Target, a DUF1934 domain-containing protein from a Halanaerobiaceae bacterium: MKRKIALSIRNEQDFGQDNTDLLEYKTVAFLYKKNEQYYILYPDENYNGARTYIKIQPEEESIIIYRYEPELQQSFRSGRTTTGRLETPYGIFNLEIDTRSLEIDLDKGELVLRYRLYLEGKYICLNYLKISWDIL

Starting nanobody: QVQLVESGGGLVQSGDSLRLSCTASGRPVYTLLMGWYRQAPGKRRELVADIFVLDRTRYADSVKGRFTISRDNTKDTVYLQMNSLKPEDTAVYYCNAKDLFSSKEYWGKGTQVTVSS

Predicted structure:
Amino acid sequence: MKRKIALSIRNEQDFGQDNTDLLEYKTVAFLYKKNEQYYILYPDENYNGARTYIKIQPEEESIIIYRYEPELQQSFRSGRTTTGRLETPYGIFNLEIDTRSLEIDLDKGELVLRYRLYLEGKYICLNYLKISWDIL
Amino acid sequence: QVQLVESGGGLVQSGDSLRLSCTASGRPVYTLLMGWYRQAPGKRRELVADIFVLDRTRYADSVKGRFTISRDNTKDTVYLQMNSLKPEDTAVYYCNAKDLFSSKEYWGKGTQVTVSS
């Protein structure tokens, strides 16, 4: 099953000391259901429309966000620290993602994540990520 | 949120040395891809040097062996040591920072470097 959706992404990044950054955009995307898994395919407007997917595994309370090029892989599991990858022109860097909370509401079309991000073992920021969609 | 403040530009003679500094605020510099770009009159802005996590560095061919980029994480400052300066190095030098997770980019106001013969 494939559905056209209006996707909204809002990420607040907290670097401490009232230093915050906001990444926010809307795009047209496609929602698939395959083998009890859900996928959202979309262009990442924060990276010149790079092809990106969100894999949603509701029974595992797990989300993967993957951008194809330049590669970014972020895995999220409620209450766990997971690994990821970030491709740059200067090599691939390892990520660690400490998921503080993860809420999946497929009926509403909403994902809400709070997570700490580490790059090569160094703390980067706290992220408040909301992903929501409406069926078109 | 990231602000970049450059210092250290000026007028020098051929063969002299000069050190540029760029201090970042708003987040730790090790979370950013930090670099120096330059633009001479009538030319495109070009990368001079950059530094990213684990102190990996790159240099334009025209400055290799003469320029050195370095970072002091305790001062959130990136330096460009410019040795054996040539008139061809005359340009406005800009500090640049790139977010590693998005295409978000930050620029300083630039500092003039003029090398007389």

Numbering runs sequentially along each chain, without an antibody scheme. The target site combines greasy strand residues (F15, L72, L86, F93, L95, L117, L119), charged D21 and R67, and loops bearing N46, Y47 and Y90. The binder's CDR1 lies by target F15 and K122, CDR2 by Y90 and F93, and CDR3 reaches the leucines and D21.

All structures and binding effects here are computed, and none is measured. Each variant is built on and compared with the baseline, the best design so far, initially the starting nanobody.

## Position 56

What does R to I at position 56 in CDR2 do?

Prediction: Computed binding goes down. Isoleucine rests against target F93 but cannot make arginine's hydrogen bond to the target Y90 backbone. Binder K104 also loses its salt bridge with target D21. The greasy contact seems a poor trade.

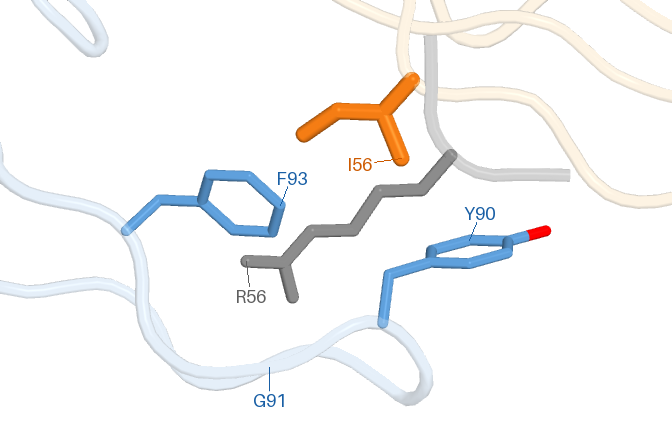
R to I at position 56 near target Y90 and F93, with the old side chain gray, the new orange and target residues blue. In every panel, a dashed line is a polar contact in that particular model; the text counts only contacts that most of the models share.

## Position 27

How does R to V at position 27 in CDR1 fare?

Prediction: Predicted binding is reduced. Both side chains touch target F15, but binder Y30 and S103 lose hydrogen bonds to the target backbone. New CDR3 bonds to target R67 apparently do not compensate.

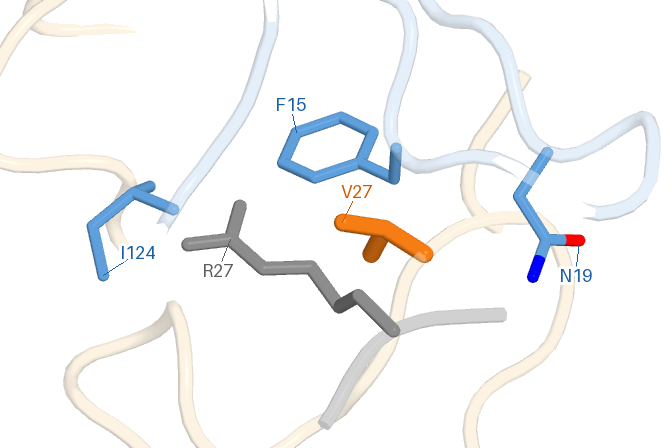
R to V at position 27 beside target F15, N19 and I124.

## Positions 50, 56 and 58

What if CDR2 takes D to V at position 50, R to L at 56 and R to I at 58?

Prediction: Computed binding goes down sharply. The new side chains touch target Y90 or F93, but binder D50 and R56 are no longer there to hydrogen-bond with Y90. This loop may need polar partners, though no single replacement can be blamed.

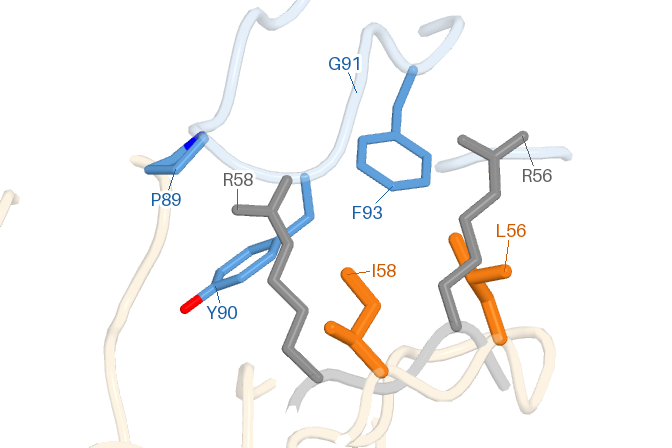
R to L at position 56 and R to I at 58 near target P89, Y90 and F93.

## Positions 50, 52 and 106

What follows from D to Y at position 50 and F to E at 52 in CDR2, with Y to L at 106 in CDR3?

Prediction: The set reduces predicted binding. Binder Y50 bonds to the backbone of target Y90 instead of its side chain. Binder E52 keeps only the contact with target F93, plausibly an awkward neighbour for a charge, and L106 loses the bond to target D21.

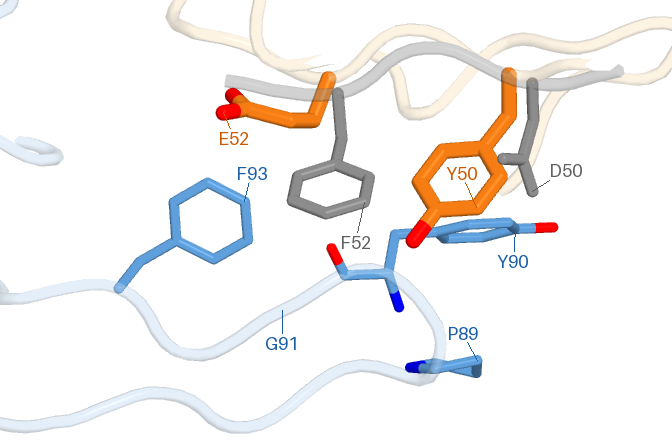
D to Y at position 50 and F to E at 52 near target Y90 and F93.

## Positions 27, 31 and 52

How do R to K at position 27, T to V at 31 and F to T at 52 act together?

Prediction: Computed binding goes down. Binder K27 gains a salt bridge with target D21, and V31 adds contact with target F15. However, T52 leaves target Y90 and F93, and binder Y30 loses its bond to target Y123. These losses may outweigh the gains.

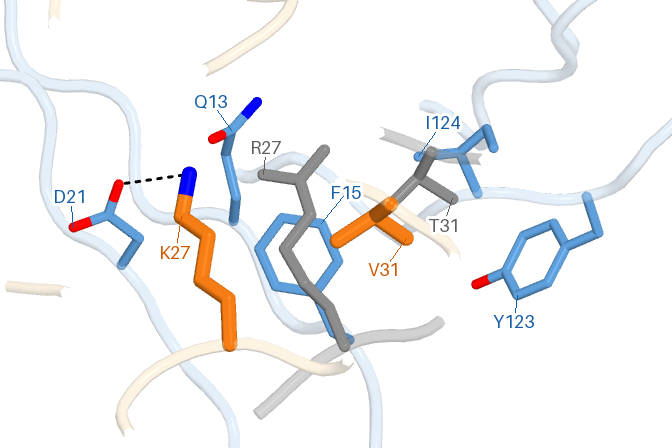
R to K at position 27 and T to V at 31 near target F15, D21 and I124.

## Positions 30, 103 and 106

What about Y to A at position 30 in CDR1, with S to N at 103 and Y to F at 106 in CDR3?

Prediction: Predicted binding is reduced. Binder A30 only grazes target K122 and cannot bond to the Y123 backbone, while F106 lacks the hydroxyl that reached target D21. Binder N103 still engages target N46 and Y47. The effects cannot be separated.

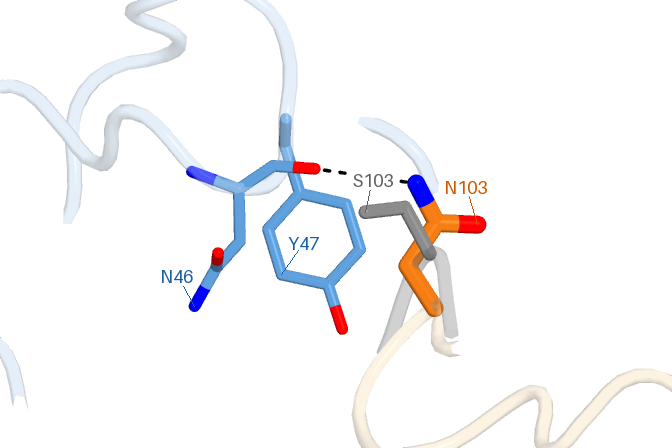
S to N at position 103 beside target N46 and Y47.

## Position 106

Does Y to R at position 106 alter the fit?

Prediction: Predicted binding is essentially unchanged. Arginine finds no lasting partner despite the acidic target D21 nearby. Both the tyrosine's hydrogen bond and binder K104's salt bridge to D21 disappear, suggesting that neither is essential.

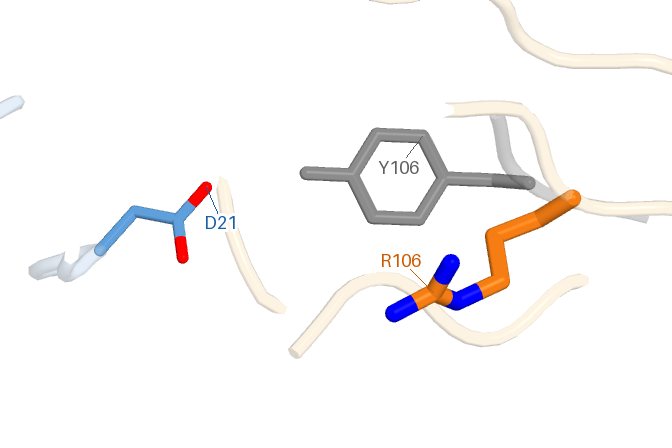
Y to R at position 106 near target D21.

## Position 27 again

What does R to H at position 27 bring?

Prediction: Computed binding goes down. Histidine keeps the contact with target F15, while binder F101 trades target L86 for L119. Arginine's length or charge may matter, but the contacts give no clear reason.

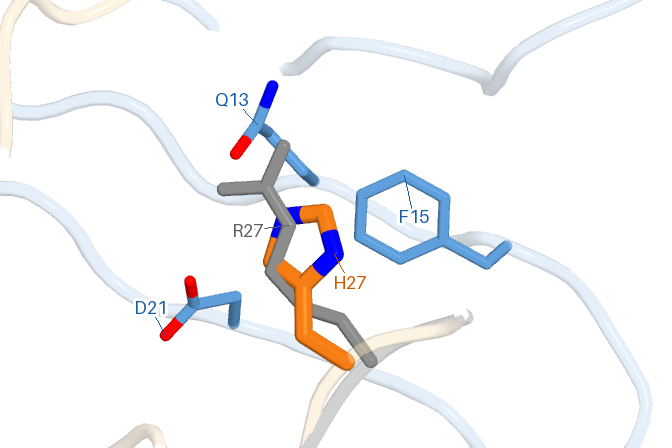
R to H at position 27 near target Q13, F15 and D21, with the old binder laid onto the new pose.

## Positions 26, 30 and 104

What comes of G to N at position 26, Y to L at 30 and K to R at 104?

Prediction: Together they reduce predicted binding. Binder N26 in CDR1 is as peripheral as glycine was. L30 touches target K122 without bonding to Y123, and R104 in CDR3 keeps target L23 but loses the D21 salt bridge.

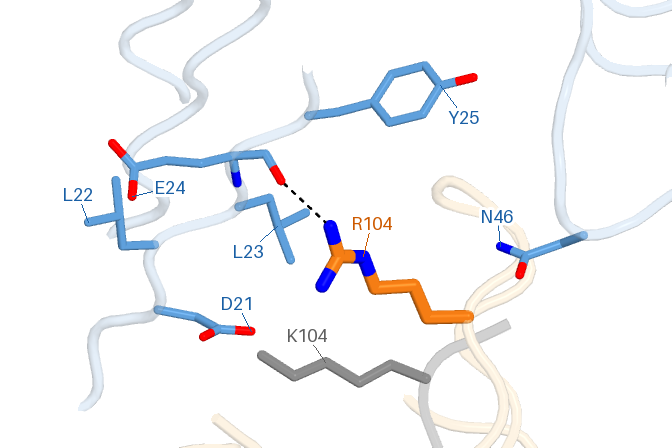
K to R at position 104 near target D21 and L23.

## Position 30

What does Y to M at position 30 do alone?

Prediction: Computed binding goes down. Methionine still lies against target K122 but has no hydroxyl for the Y123 backbone. Tyrosine probably suits this strand because it both packs and hydrogen-bonds.

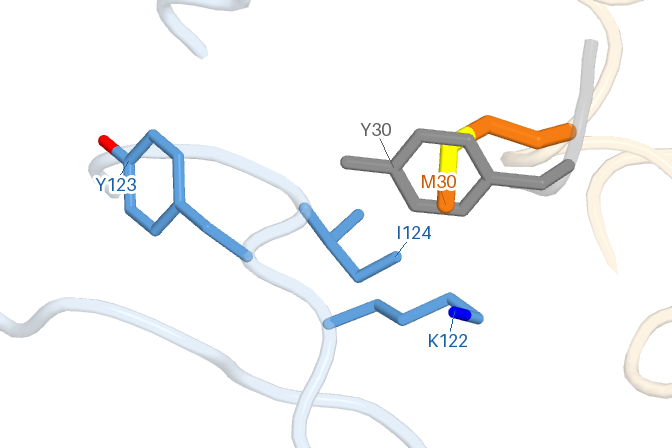
Y to M at position 30 beside target K122, Y123 and I124.

## Position 99

How does D to Q at position 99 in CDR3 play out?

Prediction: Computed binding holds about level. Glutamine removes a like-charge pairing with target D21 and touches F15, and the binder gains hydrogen bonds to target N19. Lost links from binder S103 to target N46 and binder K104 to target D21 may offset this.

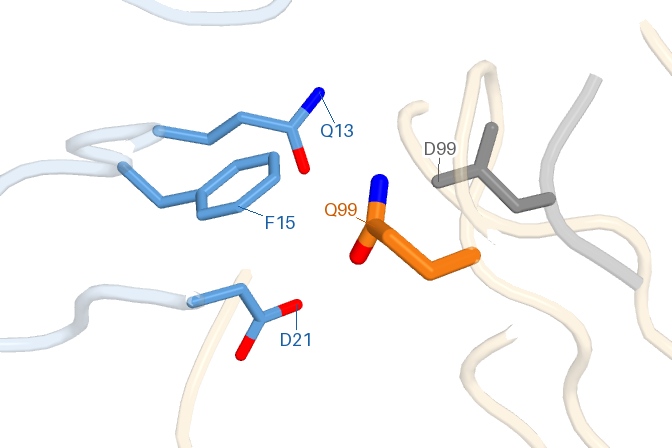
D to Q at position 99 near target Q13, F15 and D21.

## Position 101

What happens with F to Y at position 101 in CDR3?

Prediction: Predicted binding is about unchanged. The ring stays among target L72, L95 and L117, and tyrosine bonds to target Q74 and Y115. Contact with target L86 and the backbone bond to R67 are lost, apparently an even exchange.

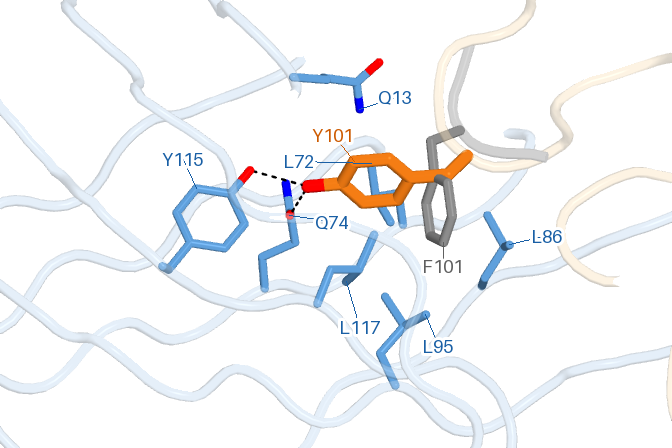
F to Y at position 101 among target L72, Q74, L95, Y115 and L117.

## Position 102

What is the effect of S to T at position 102 in CDR3?

Prediction: Computed binding goes up, making this variant the baseline. Serine only skims the target, whereas threonine, with its extra methyl, settles against target L23. Binder D99 also escapes target D21 and bonds to Q13, and binder R58 bonds to target Y90, so the benefit may be partly indirect.

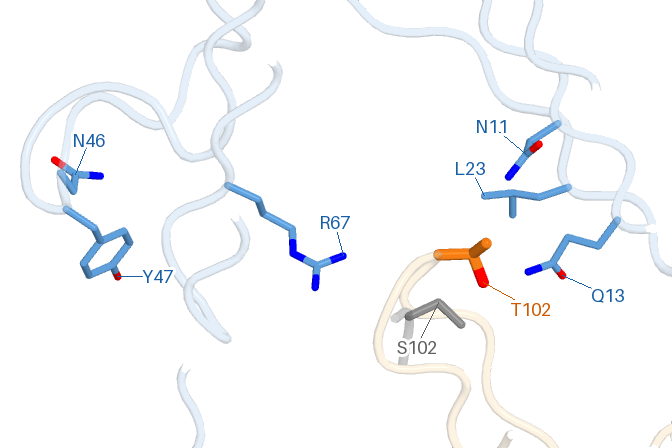
S to T at position 102 near target L23, N46 and Y47.

## Position 100

How does L to Y at position 100 in CDR3 compare?

Prediction: Predicted binding is roughly unchanged, and the replacement is not kept. Tyrosine retains leucine's contact with target L86 and backbone bond to R67, and adds target P70 and T88. Touching more surface is not always an advantage.

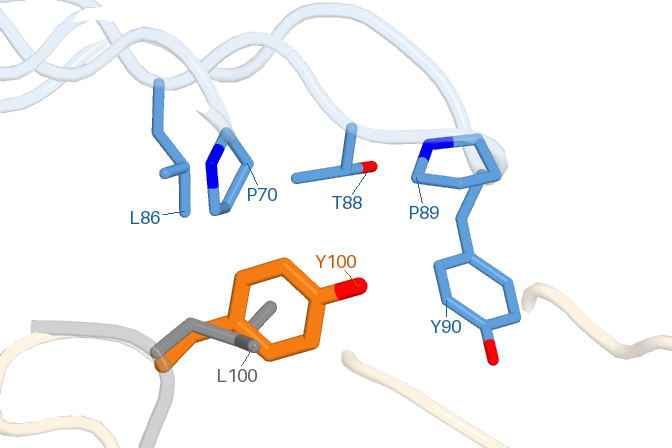
L to Y at position 100 near target P70, L86 and T88.

## Positions 30, 33 and 101

What results from Y to V at position 30, L to F at 33 and F to L at 101?

Prediction: Predicted binding is greatly reduced, and no reliable bound structure emerges. The baseline uses these positions to meet target K122, Y90 and the leucine cluster, respectively. Disturbing all three may be too much, but the new contacts are unknown.

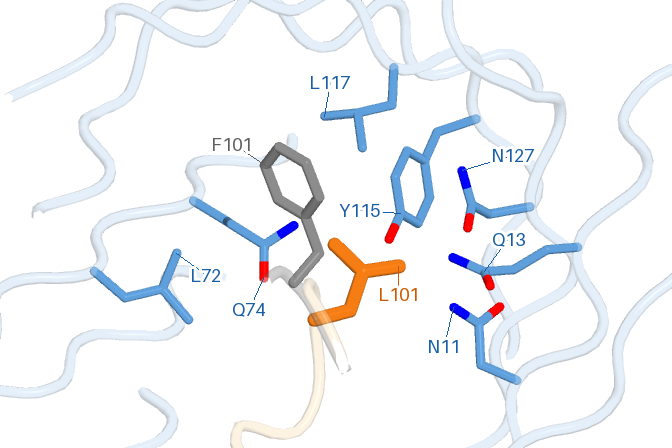
F to L at position 101 near target L72, Q74 and L117.

## Positions 52, 100 and 103

What do F to V at position 52, L to Y at 100 and S to T at 103 yield?

Prediction: Predicted binding is improved, and all three enter the baseline. Binder V52 touches target Y90 and F93, while Y100 covers target F93 and L119, both previously met by binder F52. Binder T103 exchanges serine's bond to target R67 for a backbone pairing with N46 and contact with Y47. Valine may make room for tyrosine, which brought no gain alone, but the credit belongs to the set.

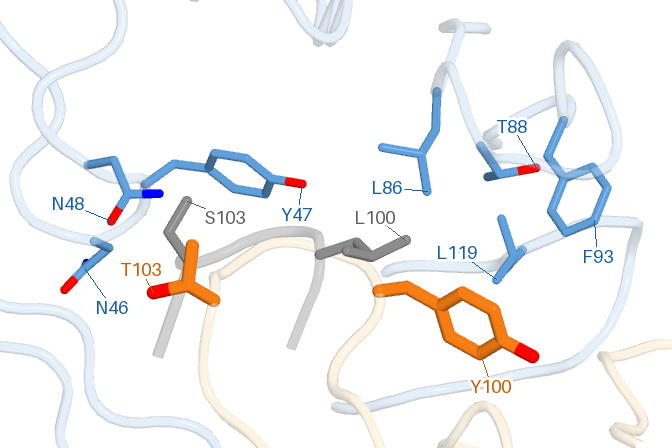
L to Y at position 100 and S to T at 103 near target N46, Y47, F93 and L119.

## Position 104

What does K to L at position 104 change?

Prediction: Computed binding hardly moves, so lysine stays. Leucine gives up the salt bridge with target D21 and only brushes L23, again suggesting that this charge pair contributes little.

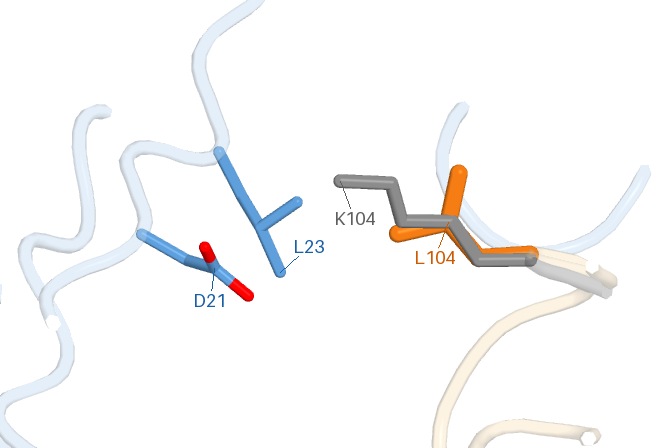
K to L at position 104 near target D21 and L23.

## Position 58

Where does R to Y at position 58 in CDR2 lead?

Prediction: Computed binding goes up, and the replacement is kept. Tyrosine lies against target Y90 without arginine's hydrogen bond, and binder Y100 gains target L86. Ring-to-ring contact may suit this spot.

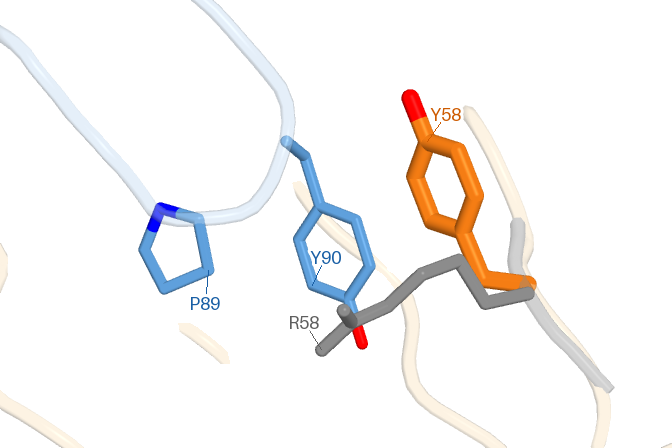
R to Y at position 58 beside target P89 and Y90.

## The resulting design

The overall best carries V52, Y58, Y100, T102 and T103. Its predicted binding is greatly improved over the start, and its interface is modelled with confidence.

Final nanobody: QVQLVESGGGLVQSGDSLRLSCTASGRPVYTLLMGWYRQAPGKRRELVADIVVLDRTYYADSVKGRFTISRDNTKDTVYLQMNSLKPEDTAVYYCNAKDYFTTKEYWGKGTQVTVSS

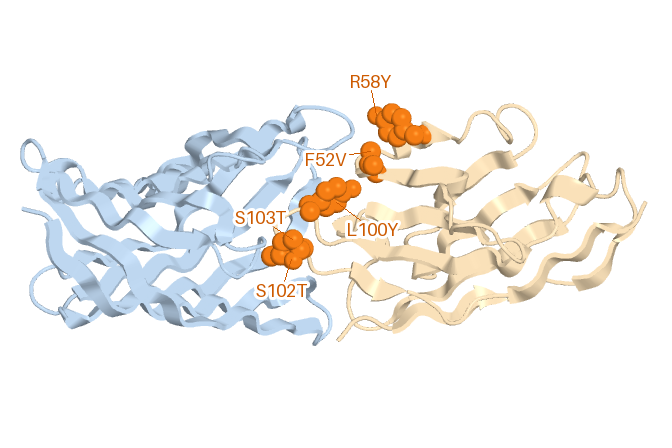
The whole final complex, target pale blue and binder pale orange, with side chains that differ from the start as orange spheres.

## What the target wants

The predictions favor an aromatic ring at binder position 101 among target L72, L95 and L117, with F and Y about equal. They favor Y100 over target L86, F93 and L119 when accompanied by V52 and T103, and threonine at 102, beside the target N46 loop.

Around target Y90 they favor mixed chemistry: binder Y58 for packing, with polar D50 and R56, which in the final model forms a salt bridge with target E120. In CDR1 they favor R27 against target F15 and Y30 bonding to the target Y123 backbone.

Binder positions 99, 104 and 106, near target D21, appear tolerant. The changes to avoid are removing Y30, replacing R27 with V or H, and swapping CDR2's charged side chains for aliphatic ones.